# Mutating a minibinder against an Smr domain-containing protein

The target is an Smr domain-containing protein from the Terrabacteria group.

Target sequence: MSPEINVIGQNVDEAIYIIDKYLDDCTISNISPIRIVHGKGTGKLREGIHAFLKKHPHVKSFRLGTFGEGEMGVTVVELT

Starting binder: QNLEEEEEFFREYLEEQFELLRKKYSHEEAIRIFKQHVSSFLKEFDEDDEEIKEMFERAFEKLIKELQ

This is the structural model for those sequences.
Amino acid sequence: MSPEINVIGQNVDEAIYIIDKYLDDCTISNISPIRIVHGKGTGKLREGIHAFLKKHPHVKSFRLGTFGEGEMGVTVVELT
Amino acid sequence: QNLEEEEEFFREYLEEQFELLRKKYSHEEAIRIFKQHVSSFLKEFDEDDEEIKEMFERAFEKLIKELQ
């Protein structure tokens, strides 16, 4: 199972649906950390994803990528 | 999302990245490396992202002026 999921080009609701299932699967498989690739854009997708992650029961913490890691186009998530 | 909020987000992101560099490098070296990374990152913006790129550039310019 890949530790990366790409949701570029999707709207927030579509992305959250896909991410929610992916996080459940990764938790079952003990895969952490994982990378969510959402892109730079206007930040709508990023903000929507971050709001979702803040209240997700399997998310321990998350941060944006650093230089060379995908920068602000990527969110790195640590699962419980 | 208004433009001023997004520029402030970029500023906060850049401050965080600089602080990570300062954990490994002196102030002068961190500045040099920071500029290299930002320069490379700016090349990754598409033509359709020009407004976002300009906001990022402004945030960087303000921050680097304060650091130097």

All structures and effects on binding described here come from computation, not from experiments.

## The contacts with target Leu64, Phe67 and Met72

Trial 1 changes binder Phe9 to Gln and His37 to Tyr. Phe9, in helix 1, lies against target Arg46 and Leu64, while His37, in helix 2, meets target Phe67. The pair is predicted to be deleterious, and the complex cannot be modelled reliably. Losing a hydrophobic ring beside Leu64 is a plausible cause, though either mutation could contribute.

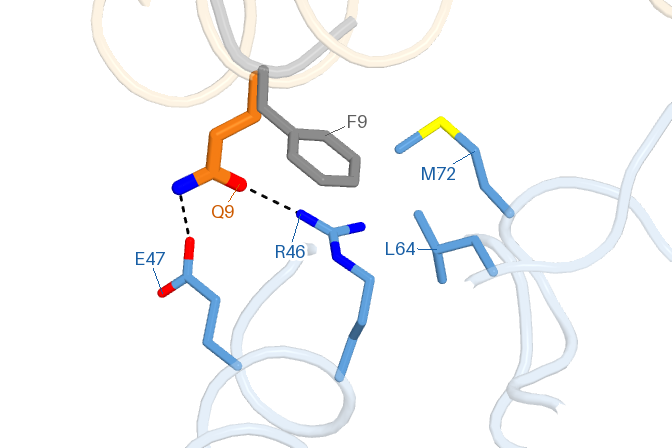
Phe9 to Gln near target Arg46, Glu47, Leu64 and Met72, with the old side chain gray, the new one orange and target residues blue. Each close-up shows one of several predicted models, with close polar atoms joined by dashes; the text counts only contacts that most of the models share.

Trial 2 combines Tyr13 to Gln with Ile52 to Ala. Binder Tyr13 contacts target Leu64, Glu71 and Met72 and hydrogen-bonds to the Gly65 backbone, whereas Ile52, in helix 3, only grazes target Gly41 and Thr42. Predicted affinity falls sharply, with no dependable binding geometry. I suspect mainly the loss of Tyr13, whose broad ring Gln cannot replace.

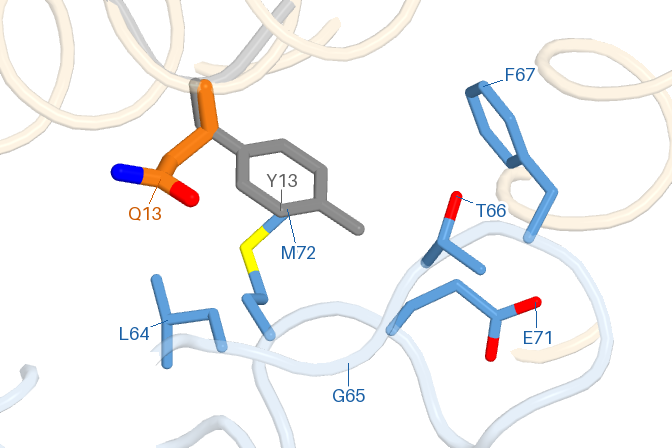
Tyr13 to Gln, overlaid on the earlier pose, with target Leu64, Gly65, Glu71 and Met72.

Trial 3 takes Phe41 to Tyr and Ile52 to Val. Binder Phe41, in helix 2, rests on target Lys40, Glu71 and Met72, and Ile52 is peripheral. The combination is predicted to be neutral, so the parent sequence stays. Tyr41 keeps Lys40 and Glu71 but loses Met72, and Val52 just brushes Gly41. Both swaps are conservative, which may explain the tolerance.

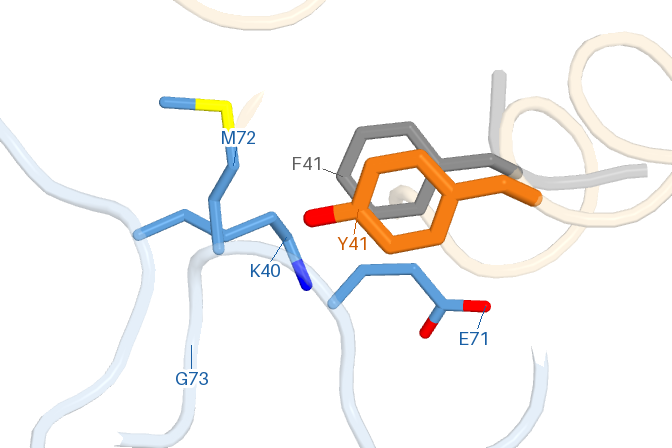
Phe41 to Tyr beside target Lys40, Glu71, Met72 and Gly73.

Trial 4 changes Tyr13 to Trp and Glu44 to Lys. Tyr13 sits on the target's Leu64, Glu71 and Met72, and binder Glu44, in helix 2, puts a negative charge close to that same Glu71. This is computed to be favorable, and both mutations enter the parent sequence. Trp13 retains the old contacts, including the Gly65 hydrogen bond, and also reaches Thr66 and Phe67. Lys44 forms a salt bridge with Glu71. Wider coverage and attraction in place of repulsion are both reasonable explanations, but this trial cannot separate them.

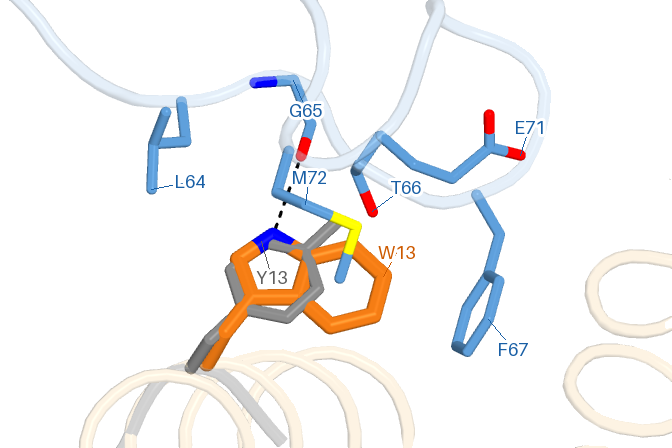
Tyr13 to Trp among target Leu64, Gly65, Thr66, Phe67, Glu71 and Met72.

## Around target Arg46 and Phe67

Trial 5 pairs Glu6 to Arg with Val38 to Tyr. Binder Glu6, in helix 1, makes a salt bridge with target Arg46, and Val38, in helix 2, sits against target Phe67. The pair is expected to hurt. Arg6 only skims Gly41 and Thr42, and Tyr38 hardly meets Phe67. Reversing the charge removes the bridge, and the larger ring may fit poorly where Val was.

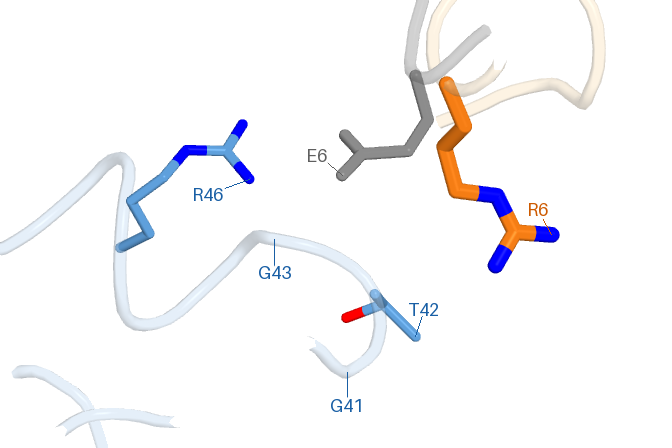
Glu6 to Arg near target Gly41, Thr42, Gly43 and Arg46.

Trial 6 mutates binder His37, a neighbor of target Phe67, to Trp. In silico it underperforms the parent sequence. Trp37 still contacts Phe67 but gains no new partner, and binder Glu6 now lies near the like-charged target Glu47. The contacts do not clearly explain the loss.

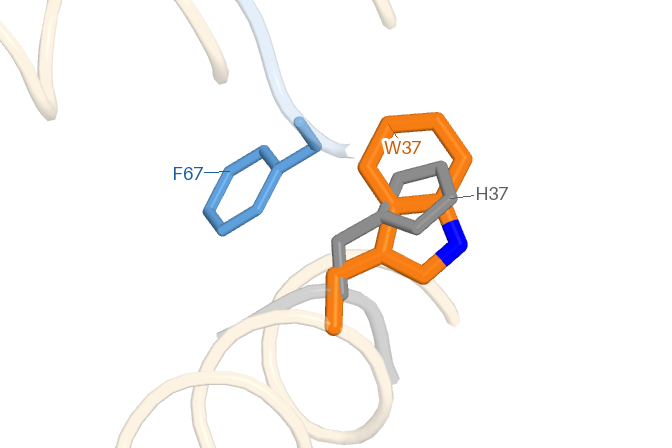
His37 to Trp next to target Phe67.

Trial 7 changes Trp13 to Leu and Phe45 to Gln. Binder Trp13 spans the target patch from Leu64 to Met72, and Phe45, in a binder loop, leans on target Lys40. The result is predicted to be strongly deleterious, and the binder's placement becomes uncertain. Leu can neither cover the same area nor hydrogen-bond to Gly65 through its side chain, although losing Phe45 may matter too.

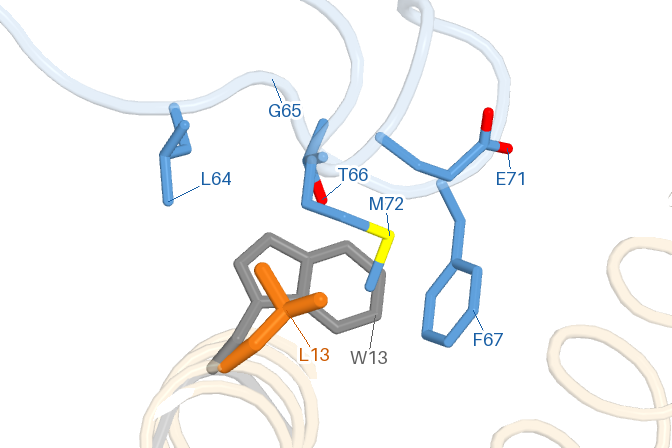
Trp13 to Leu, superimposed on the earlier pose, with target Leu64, Gly65, Thr66, Phe67, Glu71 and Met72.

Trial 8 makes Phe9 to Gln alongside Gln17 to Phe, both in helix 1. Phe9 contacts target Arg46, Leu64 and Met72, while Gln17 lies along target Thr66 and Phe67 and hydrogen-bonds to Thr66. Predicted affinity falls steeply, and no trustworthy complex emerges. Gln9 is shared with trial 1, which casts suspicion on it, but Phe17 also cannot make the Thr66 hydrogen bond.

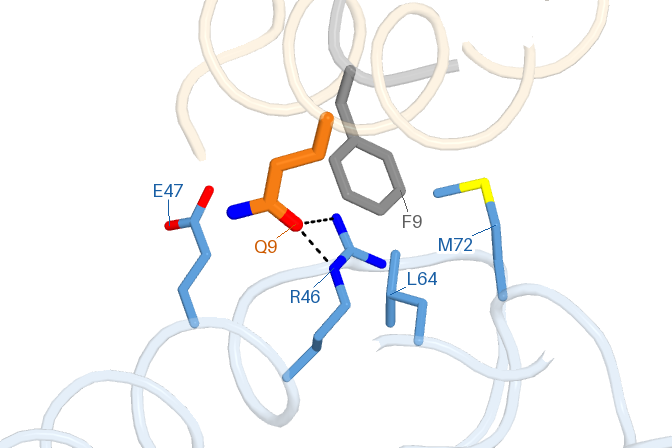
Phe9 to Gln beside target Arg46, Glu47, Leu64 and Met72.

## The side facing target Lys40, Thr42 and Arg46

Trial 9 combines Phe10 to Ser with Phe41 to Tyr. Binder Phe10, in helix 1, touches target Met72, and Phe41 contacts target Lys40, Phe67, Glu71 and Met72. The pair is predicted to be beneficial, and both mutations are carried forward. Ser10 still reaches Met72, while Tyr41 keeps only Lys40 and Glu71, so added contact does not explain the gain. Perhaps the space around Met72 was crowded, or more polar side chains suit the charged residues nearby.

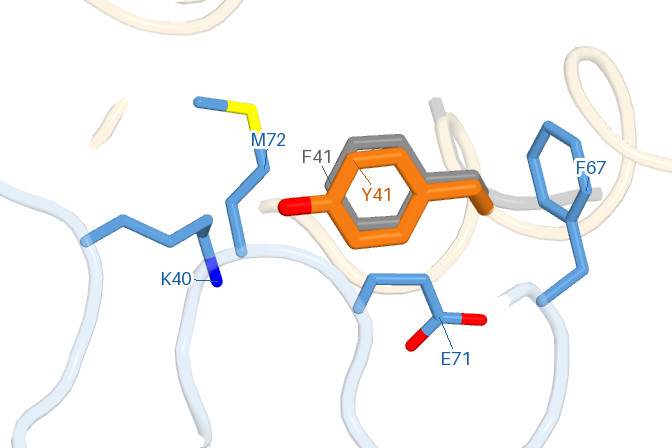
Phe41 to Tyr with target Lys40, Phe67, Glu71 and Met72.

Trial 10 changes Phe9 to Leu and Gln17 to Arg. Phe9 covers target Arg46, Leu64 and Met72, and Gln17 adjoins target Thr66 and Phe67. This is computed to be highly unfavorable, leaving the binding mode unresolved. Hydrophobicity alone may be insufficient at position 9, where a flat ring can lie along an arginine, but Arg17 could also be responsible.

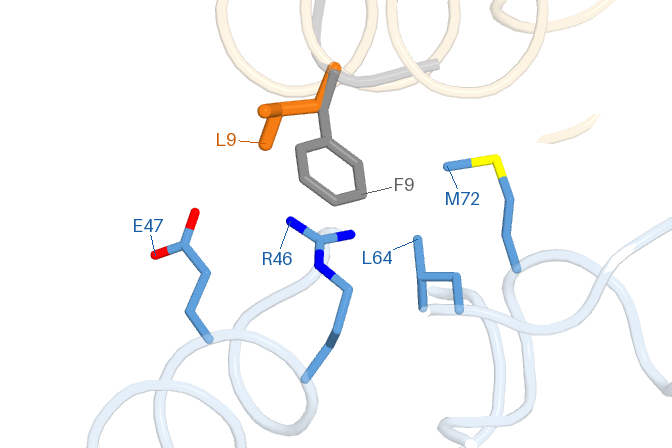
Phe9 to Leu, placed on the earlier pose, near target Arg46, Glu47, Leu64 and Met72.

Trial 11 shortens binder Glu6 to Asp. Glu6 rests against target Thr42 and pairs with target Arg46. Predicted affinity falls. Asp6 loses the salt bridge and only grazes Thr42, and binder Ser10 leaves Met72. Since the charge is unchanged, reach is the likely problem, as Asp is a methylene shorter.

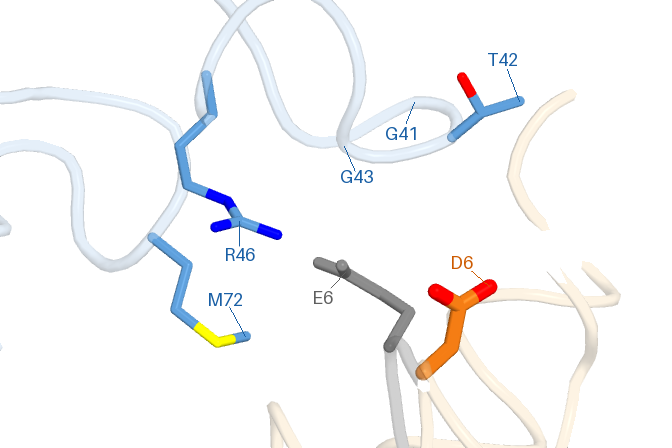
Glu6 to Asp near target Gly41, Thr42, Gly43, Arg46 and Met72.

Trial 12 takes Glu6 to Ser and Phe34 to Tyr. Glu6 engages target Thr42 and Arg46, and Phe34, in helix 2, meets target Phe67. The variant is expected to hurt binding. Ser6 has no persistent partner, while Tyr34 stays on Phe67. Elsewhere, binder Tyr41 trades Lys40 for Met72, Ser10 loses Met72, and binder Asp49 gains a salt bridge with Lys40. That new bridge apparently fails to compensate, and the missing Arg46 bridge is a common thread with trials 5 and 11.

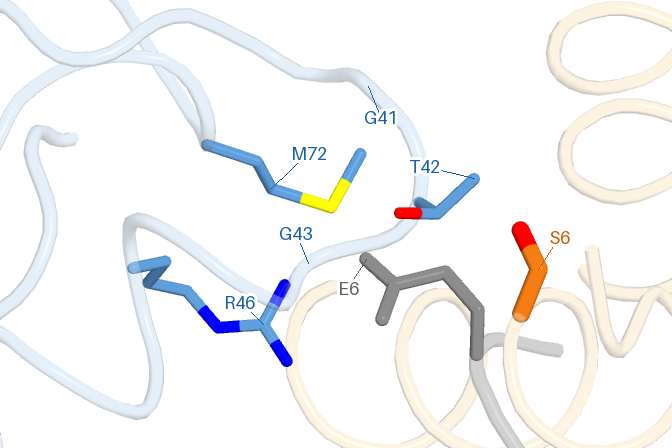
Glu6 to Ser with target Gly41, Thr42, Gly43, Arg46 and Met72.

## Helix 2 and target Glu71

Trial 13 changes Tyr41 to Phe and Lys44 to Phe. Binder Tyr41 contacts target Lys40 and Glu71, and Lys44 forms its salt bridge with Glu71. The variant underperforms by a wide margin in silico. Phe41 keeps the same partners, but Phe44 makes no lasting contact with the target. Removing both the hydroxyl and the positive charge probably leaves the acidic Glu71 with poorly matched neighbors.

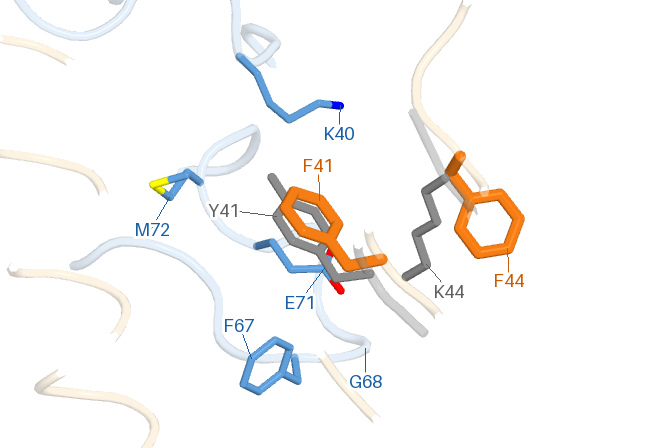
Tyr41 to Phe and Lys44 to Phe around target Lys40, Phe67, Gly68, Glu71 and Met72.

Trial 14 mutates only binder Lys44, the partner of target Glu71, to Ala. This is predicted to be deleterious. Ala44 has no stable contact with the target. As a single mutation, it shows that Lys44 contributes to predicted binding, most likely through the salt bridge. The larger drop in trial 13 may reflect the bulk of Phe44 or the lost Tyr41 hydroxyl.

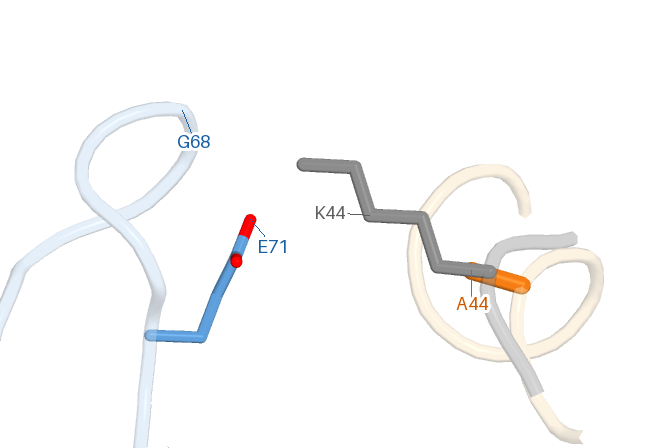
Lys44 to Ala near target Gly68 and Glu71.

## The residues surrounding target Met72

Trial 15 pairs Phe9 to Tyr with Gln17 to Ser. Phe9 lies on target Arg46, Leu64 and Met72, and Gln17 on target Thr66 and Phe67. The pair is computed to be unfavorable. Tyr9 keeps its partners and adds a hydrogen bond to Arg46, while Ser17 hydrogen-bonds to Thr66 and touches Phe67. Binder Leu20 gains Thr66, and Tyr41 gains Phe67 and Met72. However, Glu6 loses both Thr42 and its Arg46 bridge, and Ser10 loses Met72. The new hydroxyl may compete with Glu6 for Arg46, so an added hydrogen bond could cost a salt bridge.

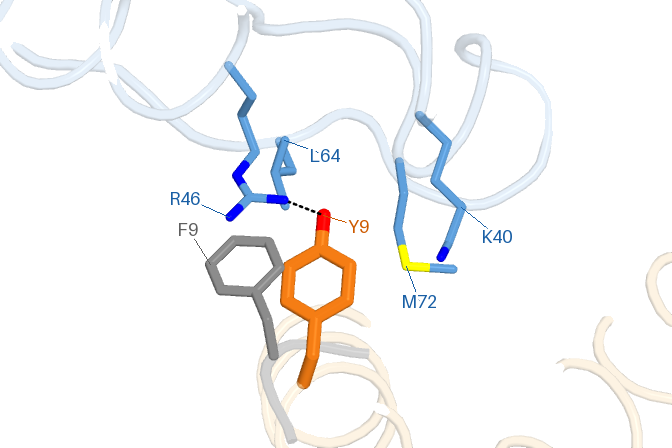
Phe9 to Tyr among target Lys40, Arg46, Leu64 and Met72.

Trial 16 changes binder Phe56 to Leu in helix 3, where the ring presses against target Met72. The mutation is expected to help, and it joins the parent sequence. Leu56 only brushes Met72, but its surroundings rearrange: Tyr41 moves from Lys40 to Met72, and Lys40 gains a salt bridge with Glu6 and a hydrogen bond with Ser10. The smaller side chain probably acts indirectly, letting these residues settle into better positions.

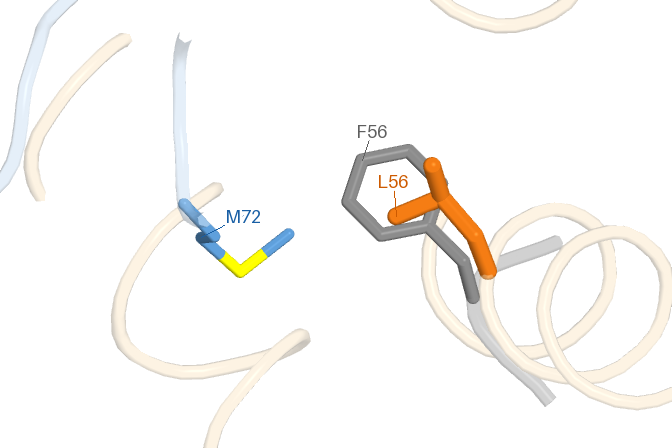
Phe56 to Leu beside target Met72.

Trial 17 makes Phe9 to Trp and Phe34 to Thr. Phe9 contacts target Arg46, Leu64 and Met72, and Phe34 flanks target Phe67. Predicted affinity falls a long way. Trp9 retains Arg46 and Leu64 but loses Met72, and Thr34 has no consistent target contact. Binder Leu14 picks up Phe67, while Ile52 loses Lys40. An oversized ring at 9 and a gap beside Phe67 could each contribute.

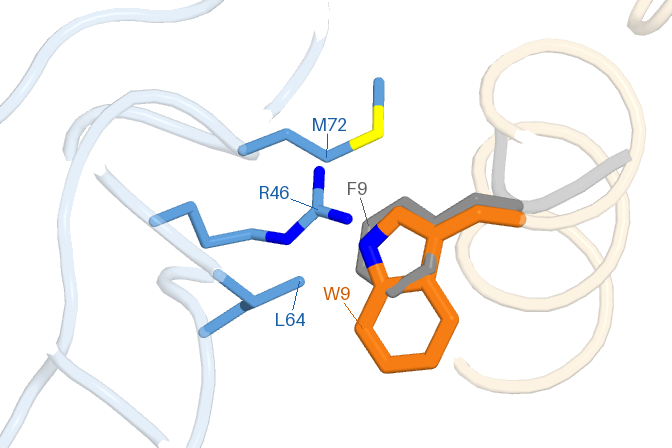
Phe9 to Trp with target Arg46, Leu64 and Met72.

Trial 18 combines Phe34 to Leu with Tyr41 to Phe. Binder Phe34 touches target Phe67, and Tyr41 sits against target Glu71 and Met72. The pair is predicted to be markedly deleterious. Leu34 still meets Phe67, and Phe41 adds Lys40 and Phe67 to its contacts. Yet Lys40 loses its links to binder Glu6, Ser10 and Ile52. Phe41 may draw Lys40 away from those partners, though Leu34 could share the blame.

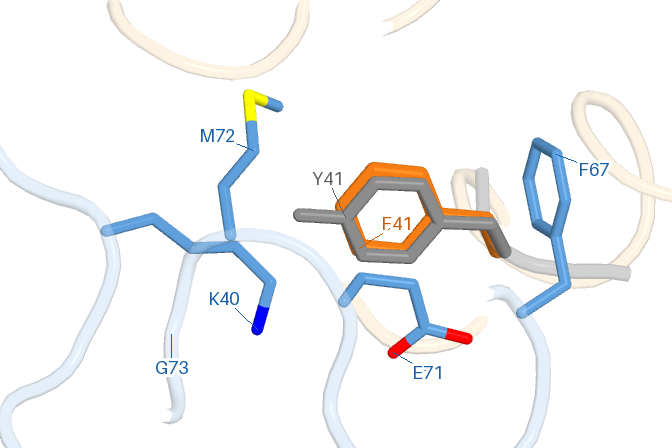
Tyr41 to Phe near target Lys40, Phe67, Glu71, Met72 and Gly73.

## What the predictions favor

The best design overall comes from trial 16 and carries Phe10 to Ser, Tyr13 to Trp, Phe41 to Tyr, Glu44 to Lys and Phe56 to Leu. It far outperforms the starting binder in silico, and its interface is modelled with confidence.

Final binder: QNLEEEEEFSREWLEEQFELLRKKYSHEEAIRIFKQHVSSYLKKFDEDDEEIKEMLERAFEKLIKELQ

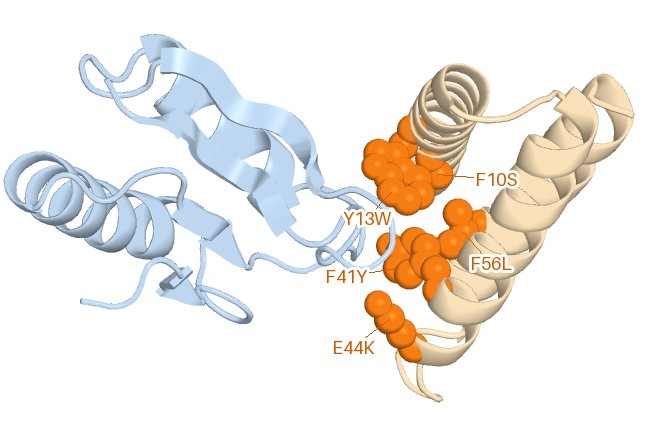
The final complex, with the target pale blue, the binder pale orange and side chains that differ from the start as orange spheres.

The predictions favor an aromatic center on helix 1. Binder Trp13 covers target Leu64, Thr66, Phe67, Glu71 and Met72 and hydrogen-bonds to the Gly65 backbone, while Phe9 lies across Arg46, Leu64 and Met72. Target Phe67 is enclosed by binder Gln17, Phe34, His37 and Val38. Most of these positions were only mutated in pairs, so their individual importance is less certain.

At the edges, the predictions favor complementary charges with enough reach: Glu at binder position 6 for target Arg46 and Lys40, and Lys at 44 for target Glu71. Single mutations support both. Near Met72 and Lys40, the favored arrangement is a small polar Ser10, a hydroxyl-bearing Tyr41 and Leu rather than Phe at 56.

Avoid shortening or reversing the charge at 6, removing the charge at 44, and putting Trp at 37. Be wary of nonaromatic residues at 13, of replacing Phe9 or Phe34, and of new contacts that come at the expense of the polar links to target Lys40 and Arg46.